Biochemist: The target is ThiS, a thiamine biosynthesis protein from Chlorobiales: MTNQITLNGKVLPIERELTVVEFLRQQNISPDEKGIAIAINEAVINRRAWERVRIKANDRVEIVHATQGG

The starting binder is a nanobody, numbered sequentially along its chain: EVQLAESGGGLVEPGGSLRLSCAASGRIFGILSMGWGRQAPGKQRELVATIFRSGPLYYVDSVKGRFTISRDNAKNTVYLQMNSLKPEDTAVYYCNALVQLGEGTSRFSWGQGTQVTVSS

A model of the two together, with the target as the first chain:
Amino acid sequence: MTNQITLNGKVLPIERELTVVEFLRQQNISPDEKGIAIAINEAVINRRAWERVRIKANDRVEIVHATQGG
Amino acid sequence: EVQLAESGGGLVEPGGSLRLSCAASGRIFGILSMGWGRQAPGKQRELVATIFRSGPLYYVDSVKGRFTISRDNAKNTVYLQMNSLKPEDTAVYYCNALVQLGEGTSRFSWGQGTQVTVSS
């Protein structure tokens, strides 16, 4: 089985579980940037939990931030 | 191309209410989130409220308990009910959407904005 997640509808491989903070850094998004909202599956993940909550295989991840888009 | 059309802005006294609407149209395969941001003069744009496809809701702390986001999936429309408005809520409010364009592709788009002014 291929270990993968979706990010904003795009399938990405995931080689190990990552905290939300680690994942944001991989996506070149500073974890300190304000105006970020993150949902994993059916839950919005509060910023206080980003260092503990892990993204793992089969997760559906959606990220929105205020500086995104055009 | 996806188009977002906001309406419902205006001038209101402190303590008053407004309801914003935003409809998405164009080539839309699916919608992953819809929501609202705002930008006051001299400030960075901030997210105000977001509703994700599976139902979870995000609100910025300063509006919790006063603002309610909702959606009508049949119309690809999101609403923001703004109650107990304060002068610090004065801003241009922008609709946003995270839209699927096809398998593996998505785009985050902003509307043109609607002015909300809370003043005596």

How does it sit?

Structural biologist: Its CDR2 residue F52 lies against target A37, A39, V44, E62 and V64, mostly on strands. Binder L47, F108 and W110 together cover the target's V64–G69 stretch, while binder L32, L98 and S106 meet target N8. All structures and binding changes here are computed, and none is confirmed by measurement.

Biochemist: Weaker or stronger: the binder with S33A?

Structural biologist: Stronger, in the prediction. This CDR1 residue only grazes target V64 before and after, so contacts don't explain the gain, though shedding a hydroxyl may suit a nonpolar neighbour. The candidate becomes the working design.

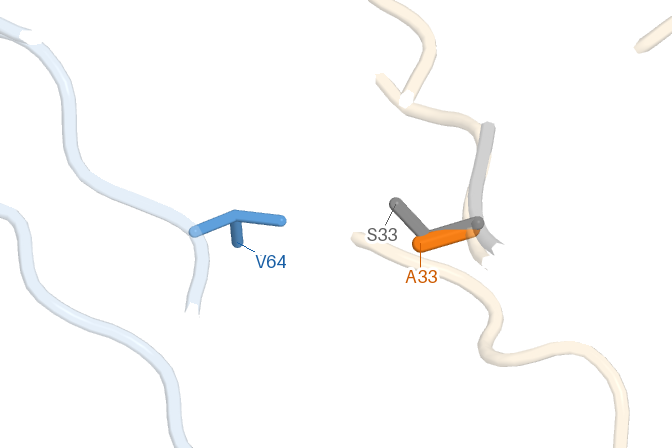
S33A beside target V64, with the old side chain gray, the new one orange and the target blue. Here and below, any dashes link polar atoms that lie close in one sampled model; the discussion ignores those that don't recur across predictions.

Biochemist: Does the L32N variant bind less well than the working design?

Structural biologist: Yes, it is predicted to bind less well. The CDR1 leucine rests on target N8, whereas the polar asparagine merely brushes target E62. Binder P56 also loses target A43. We keep leucine.

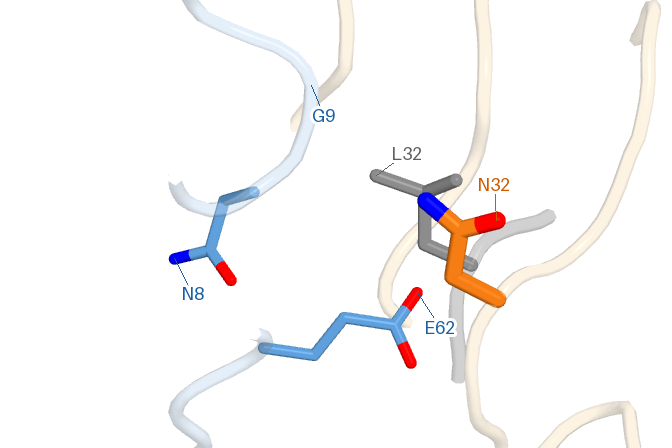
L32N with target N8, G9 and E62.

Biochemist: True or false: L32N together with P56A changes binding very little.

Structural biologist: False; predicted binding improves. N32 just skims target N8. In CDR2, proline contacts target E42, A43 and V44, while alanine keeps only E42. Binder F52 trades target V44 for I38 and I63, and binder S54 gains a backbone hydrogen bond to target E62, although binder L47 and L98 lose some packing. Since L32N alone is unfavourable, P56A appears responsible, perhaps by letting the loop resettle. Both mutations carry forward.

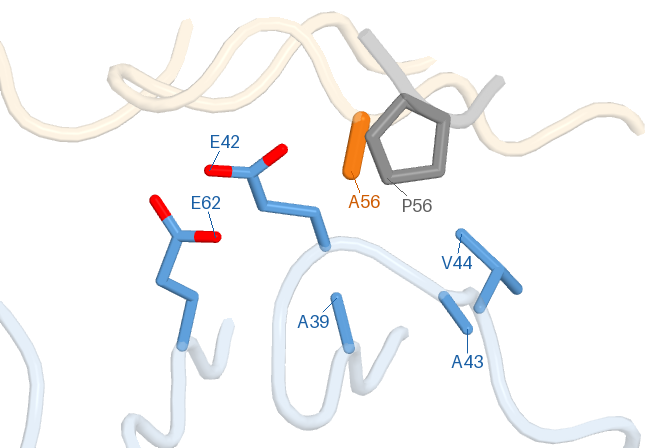
P56A with target A39, E42, A43, V44 and E62.

Biochemist: In which direction does S54T push binding?

Structural biologist: Sharply downward, by the calculation. The CDR2 serine touches target E42 and hydrogen-bonds to target E62, including through the backbone. Threonine adds packing on E62 but loses the backbone bond. Its extra methyl may crowd this polar spot, so serine stays.

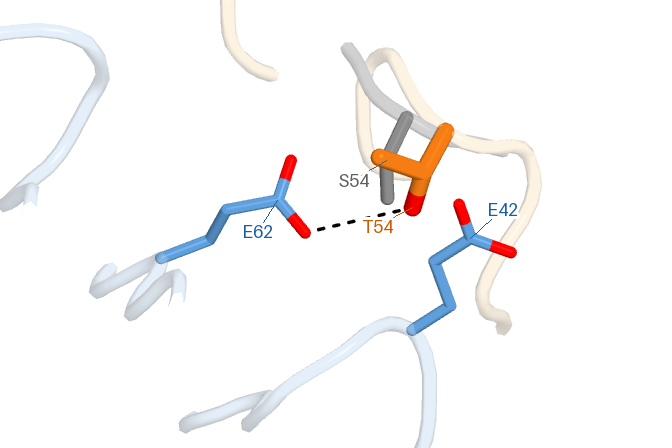
S54T with target E42 and E62.

Biochemist: What verdict would you give F52G with L57I?

Structural biologist: Very unfavourable; expected binding drops, and no reliable pose emerges. Glycine removes the ring covering target A37–A39 and E62–V64, while binder L57, also in CDR2, only grazes target V44. The ring is the likelier cause, but the pair can't establish that. Neither is kept.

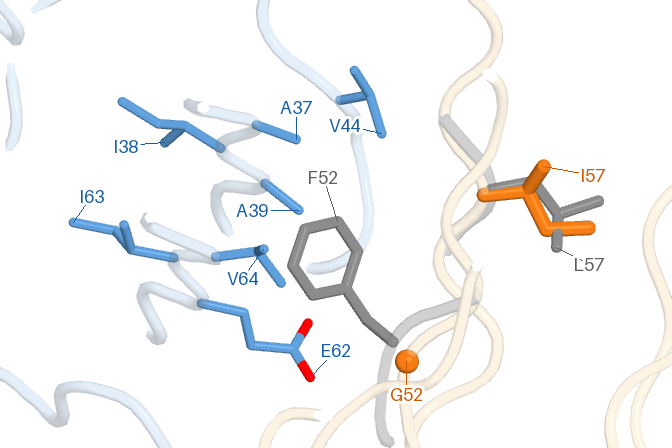
F52G and L57I laid onto the earlier pose, with target A37–A39, V44 and E62–V64.

Biochemist: Is binding weaker or stronger with S106T?

Structural biologist: It is predicted to be stronger. In the working design, this CDR3 position makes no lasting target contact with either side chain. Binder R53 gains a backbone hydrogen bond to target E62, so the effect may be indirect. T106 joins the working design.

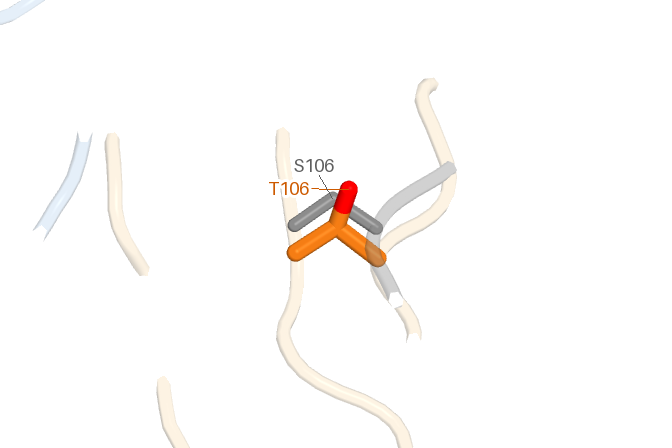
S106T, with no target residue close enough to draw.

Biochemist: Does the A56M variant bind less well?

Structural biologist: Yes, far less well in the model, with no trustworthy placement. Alanine fits against target E42, and I infer that there is too little room for methionine's long side chain. Alanine remains.

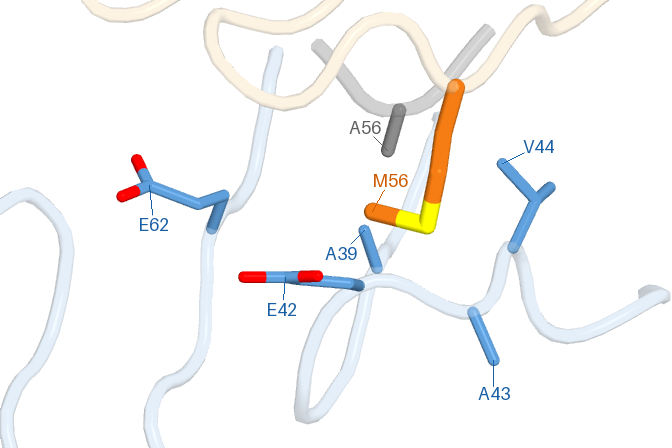
A56M with target A39, E42–V44 and E62.

Biochemist: True or false: S54R with Q100L makes little difference.

Structural biologist: False; computed binding deteriorates badly. Arginine forms a salt bridge with target E42 but gives up serine's hydrogen bonds to target E62. In CDR3, Q100 brushes target N8, and leucine has no stable contact. Binder F52 slips from target I38 and I63 toward V44, and binder R53 loses its backbone bond. I can't separate the mutations, but the new charge pair doesn't rescue them. Both are dropped.

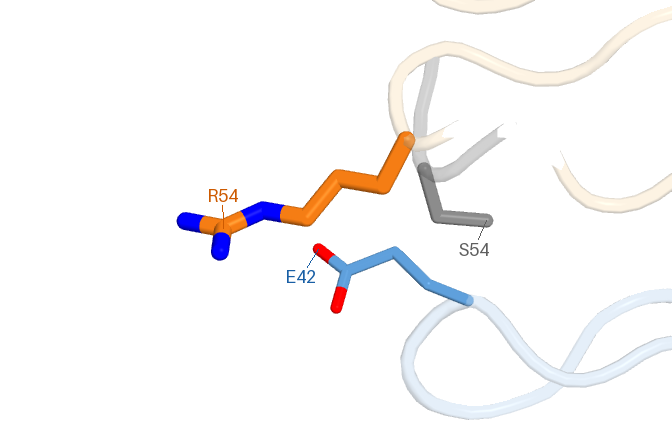
S54R with target E42, the old binder laid onto the new pose.

Biochemist: Which way does L98G push binding?

Structural biologist: Steeply downward, according to the prediction. This CDR3 leucine only lightly touches target N8 and I63; glycine loses both, and binder R53's backbone bond goes too. Such light contacts hardly explain the drop, so leucine may also support the loop's shape. It stays.

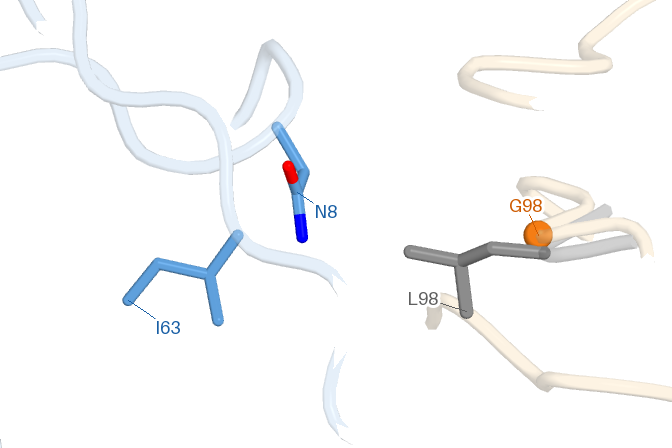
L98G with target N8 and I63.

Biochemist: What is your verdict on F52R?

Structural biologist: Strongly unfavourable; predicted binding falls, and the pose becomes uncertain. Phenylalanine covers a largely nonpolar patch including target A37, I38, A39, I63 and V64. A flexible, charged arginine probably suits that poorly, even with target E62 nearby. We retain F52.

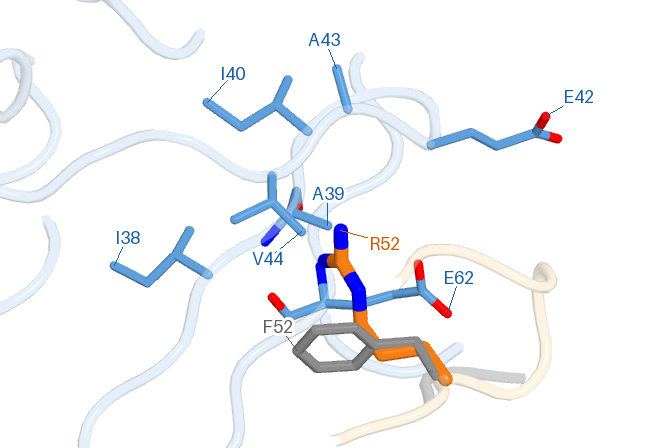
F52R laid onto the earlier pose, with target I38–I40, E42–V44 and E62.

Biochemist: Weaker or stronger: A56K with L98F?

Structural biologist: Much weaker, as modelled, and without a dependable pose. Lysine replaces the alanine against target E42, and phenylalanine enlarges the leucine near target N8 and I63. Crowding at 56 would agree with the methionine result, but either mutation could be responsible. Neither carries forward.

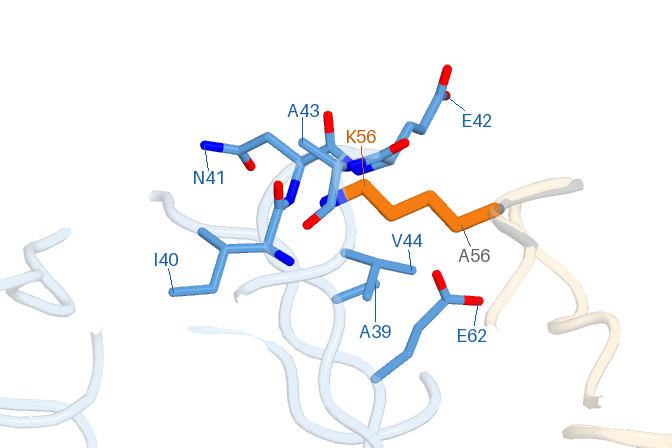
A56K laid onto the earlier pose, with target A39–V44 and E62.

Biochemist: Does the candidate with F52Y and F108Y bind less well?

Structural biologist: Yes, it is expected to bind far less well, and it can't be placed reliably. Each ring gains a hydroxyl, F52 on the strand patch and CDR3's F108 against target V64 and A66. Burying unpaired hydroxyls could be costly, though this pair doesn't show which matters. The working design stands.

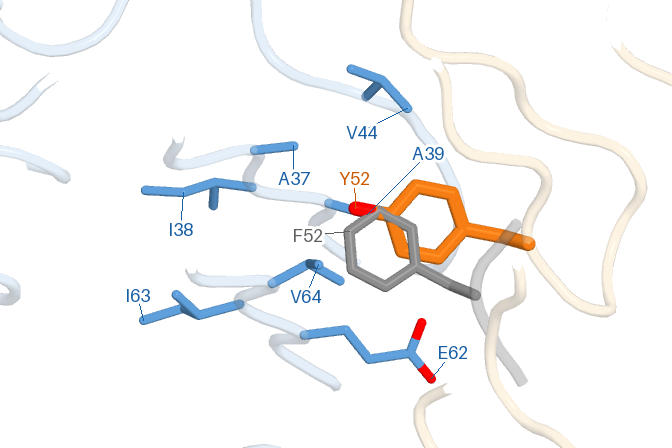
F52Y with target A37–A39, V44 and E62–V64.

Biochemist: True or false: Y58W leaves binding much as it is.

Structural biologist: False; predicted binding worsens greatly. Both rings at this CDR2 position lie on target A37 and V44. Binder L47 picks up target V64, while binder R53 loses its backbone bond. The larger indole may nudge the binder out of position, so tyrosine stays.

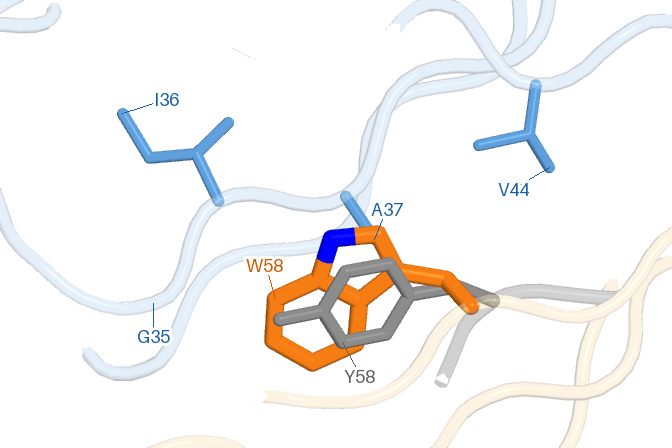
Y58W with target G35, I36, A37 and V44.

Biochemist: In which direction does F52Y alone push binding?

Structural biologist: Far downward in the prediction, with no convincing pose. One added hydroxyl is therefore enough to disrupt the modelled fit over target A37–A39 and E62–V64, presumably for lack of space or a bonding partner. F52 stays, and the effect of F108Y remains unresolved.

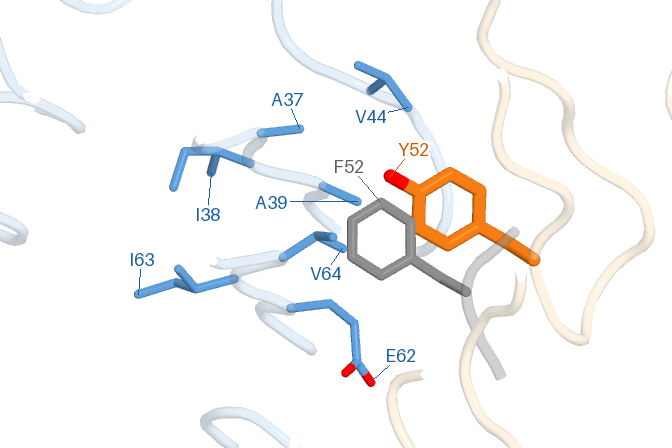
F52Y with target A37–A39, V44 and E62–V64.

Biochemist: How would you judge F52I with F108H?

Structural biologist: Very unfavourable; computed binding goes down, with no settled pose. Isoleucine stays hydrophobic but lacks the flat ring that spans the strand patch, and histidine brings polarity where phenylalanine meets target V64 and A66. Either could matter, and we keep neither.

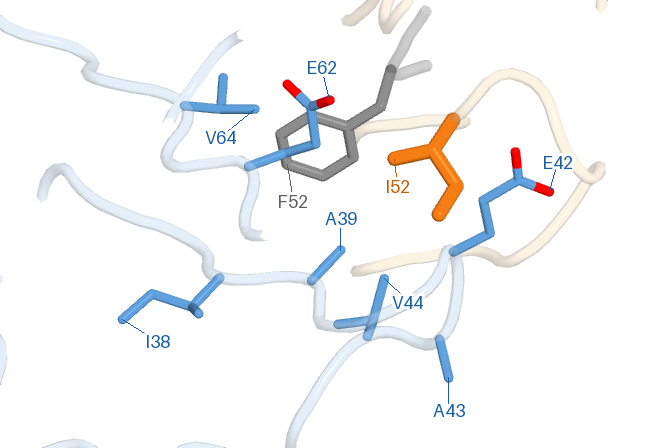
F52I with target I38, A39, E42–V44, E62 and V64.

Biochemist: Weaker or stronger with Y58F?

Structural biologist: Neither; predicted binding is about the same. Phenylalanine keeps tyrosine's contacts with target A37 and V44, suggesting that the hydroxyl is dispensable. Binder R53's backbone bond disappears here too, so its loss alone probably doesn't explain the earlier drops. The working design keeps Y58.

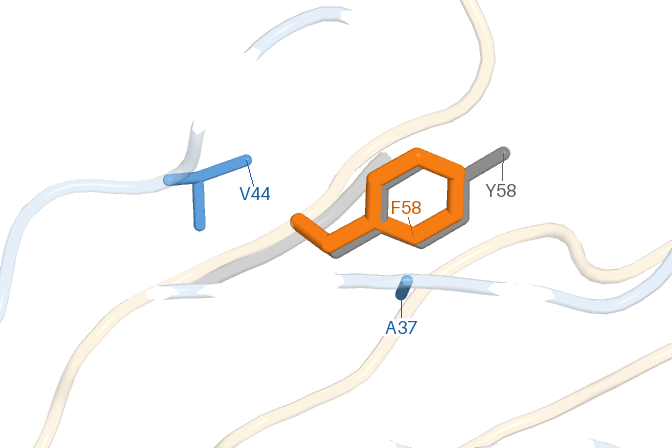
Y58F with target A37 and V44.

Biochemist: Does the R53G variant bind less well?

Structural biologist: Yes, much less well by the calculation. This CDR2 arginine makes a backbone hydrogen bond to target E62, which glycine only brushes. Since Y58F loses that bond without penalty, I suspect glycine also loosens the loop between binder F52 and S54. Arginine remains.

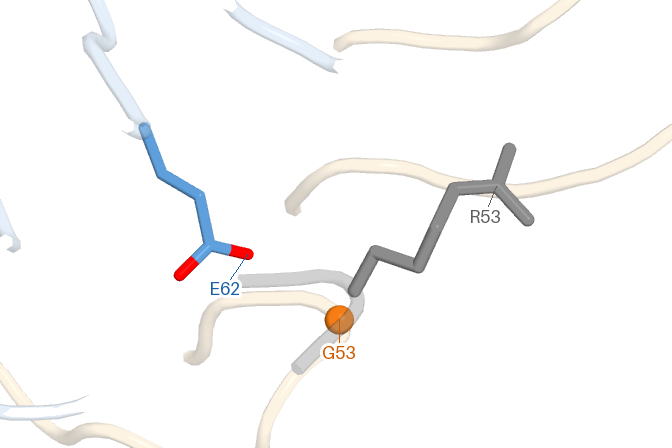
R53G with target E62.

Biochemist: True or false: T105Q with F108L changes binding very little.

Structural biologist: False; modelled binding deteriorates sharply. CDR3 position 105 has no persistent target contact either way, and leucine at 108 still meets target V64 and A66. Binder L47 gains V64, and binder R53 loses its backbone bond. Leucine may cover less surface than the ring, but the contacts don't settle the cause. Both mutations are discarded.

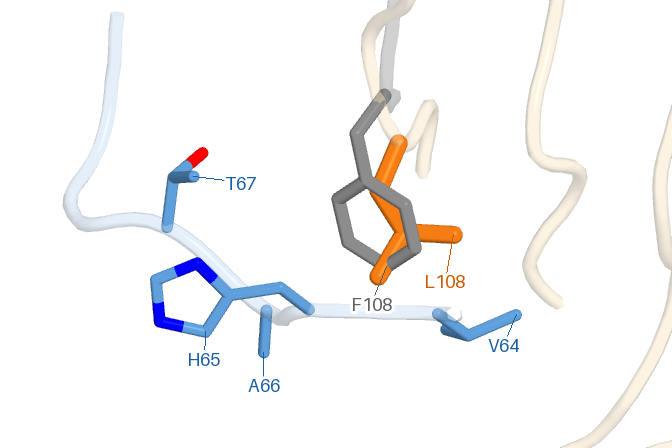
F108L with target V64, H65, A66 and T67.

Biochemist: Which design comes out best overall?

Structural biologist: The one carrying L32N, S33A, P56A and S106T. It is predicted to bind far better than the start, with moderate confidence in its interface. Its sequence is: EVQLAESGGGLVEPGGSLRLSCAASGRIFGINAMGWGRQAPGKQRELVATIFRSGALYYVDSVKGRFTISRDNAKNTVYLQMNSLKPEDTAVYYCNALVQLGEGTTRFSWGQGTQVTVSS

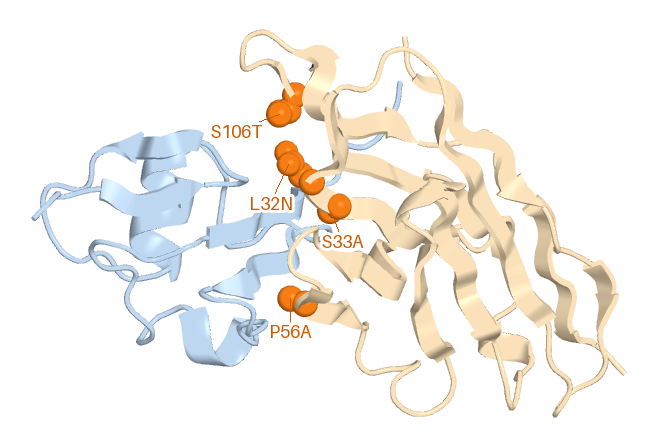
The final complex, target pale blue and binder pale orange, with side chains that differ from the start as orange spheres.

Biochemist: So what does this target want from a binder?

Structural biologist: The predictions favour a closely fitted CDR2. Phenylalanine at binder position 52 covers the strand patch, serine at 54 hydrogen-bonds to target E62, and arginine stays between them. A small alanine suits 56, beside target E42, and tyrosine or phenylalanine suits 58, over target A37 and V44.

Around that core, framework L47 rests on target G35, I36 and A66, while W110 meets A66 and hydrogen-bonds to the backbone of target T67. Neither is varied here. Binder F108, on target V64 and A66, looks worth keeping, although it is only ever changed in pairs. The predictions also prefer binder A33, L98 and T106, despite little or no direct contact.

They argue against tyrosine or arginine at 52, threonine at 54, long side chains at 56, tryptophan at 58, and glycine at 53 or 98. Even an added methyl or hydroxyl in CDR2 can bring a large predicted loss.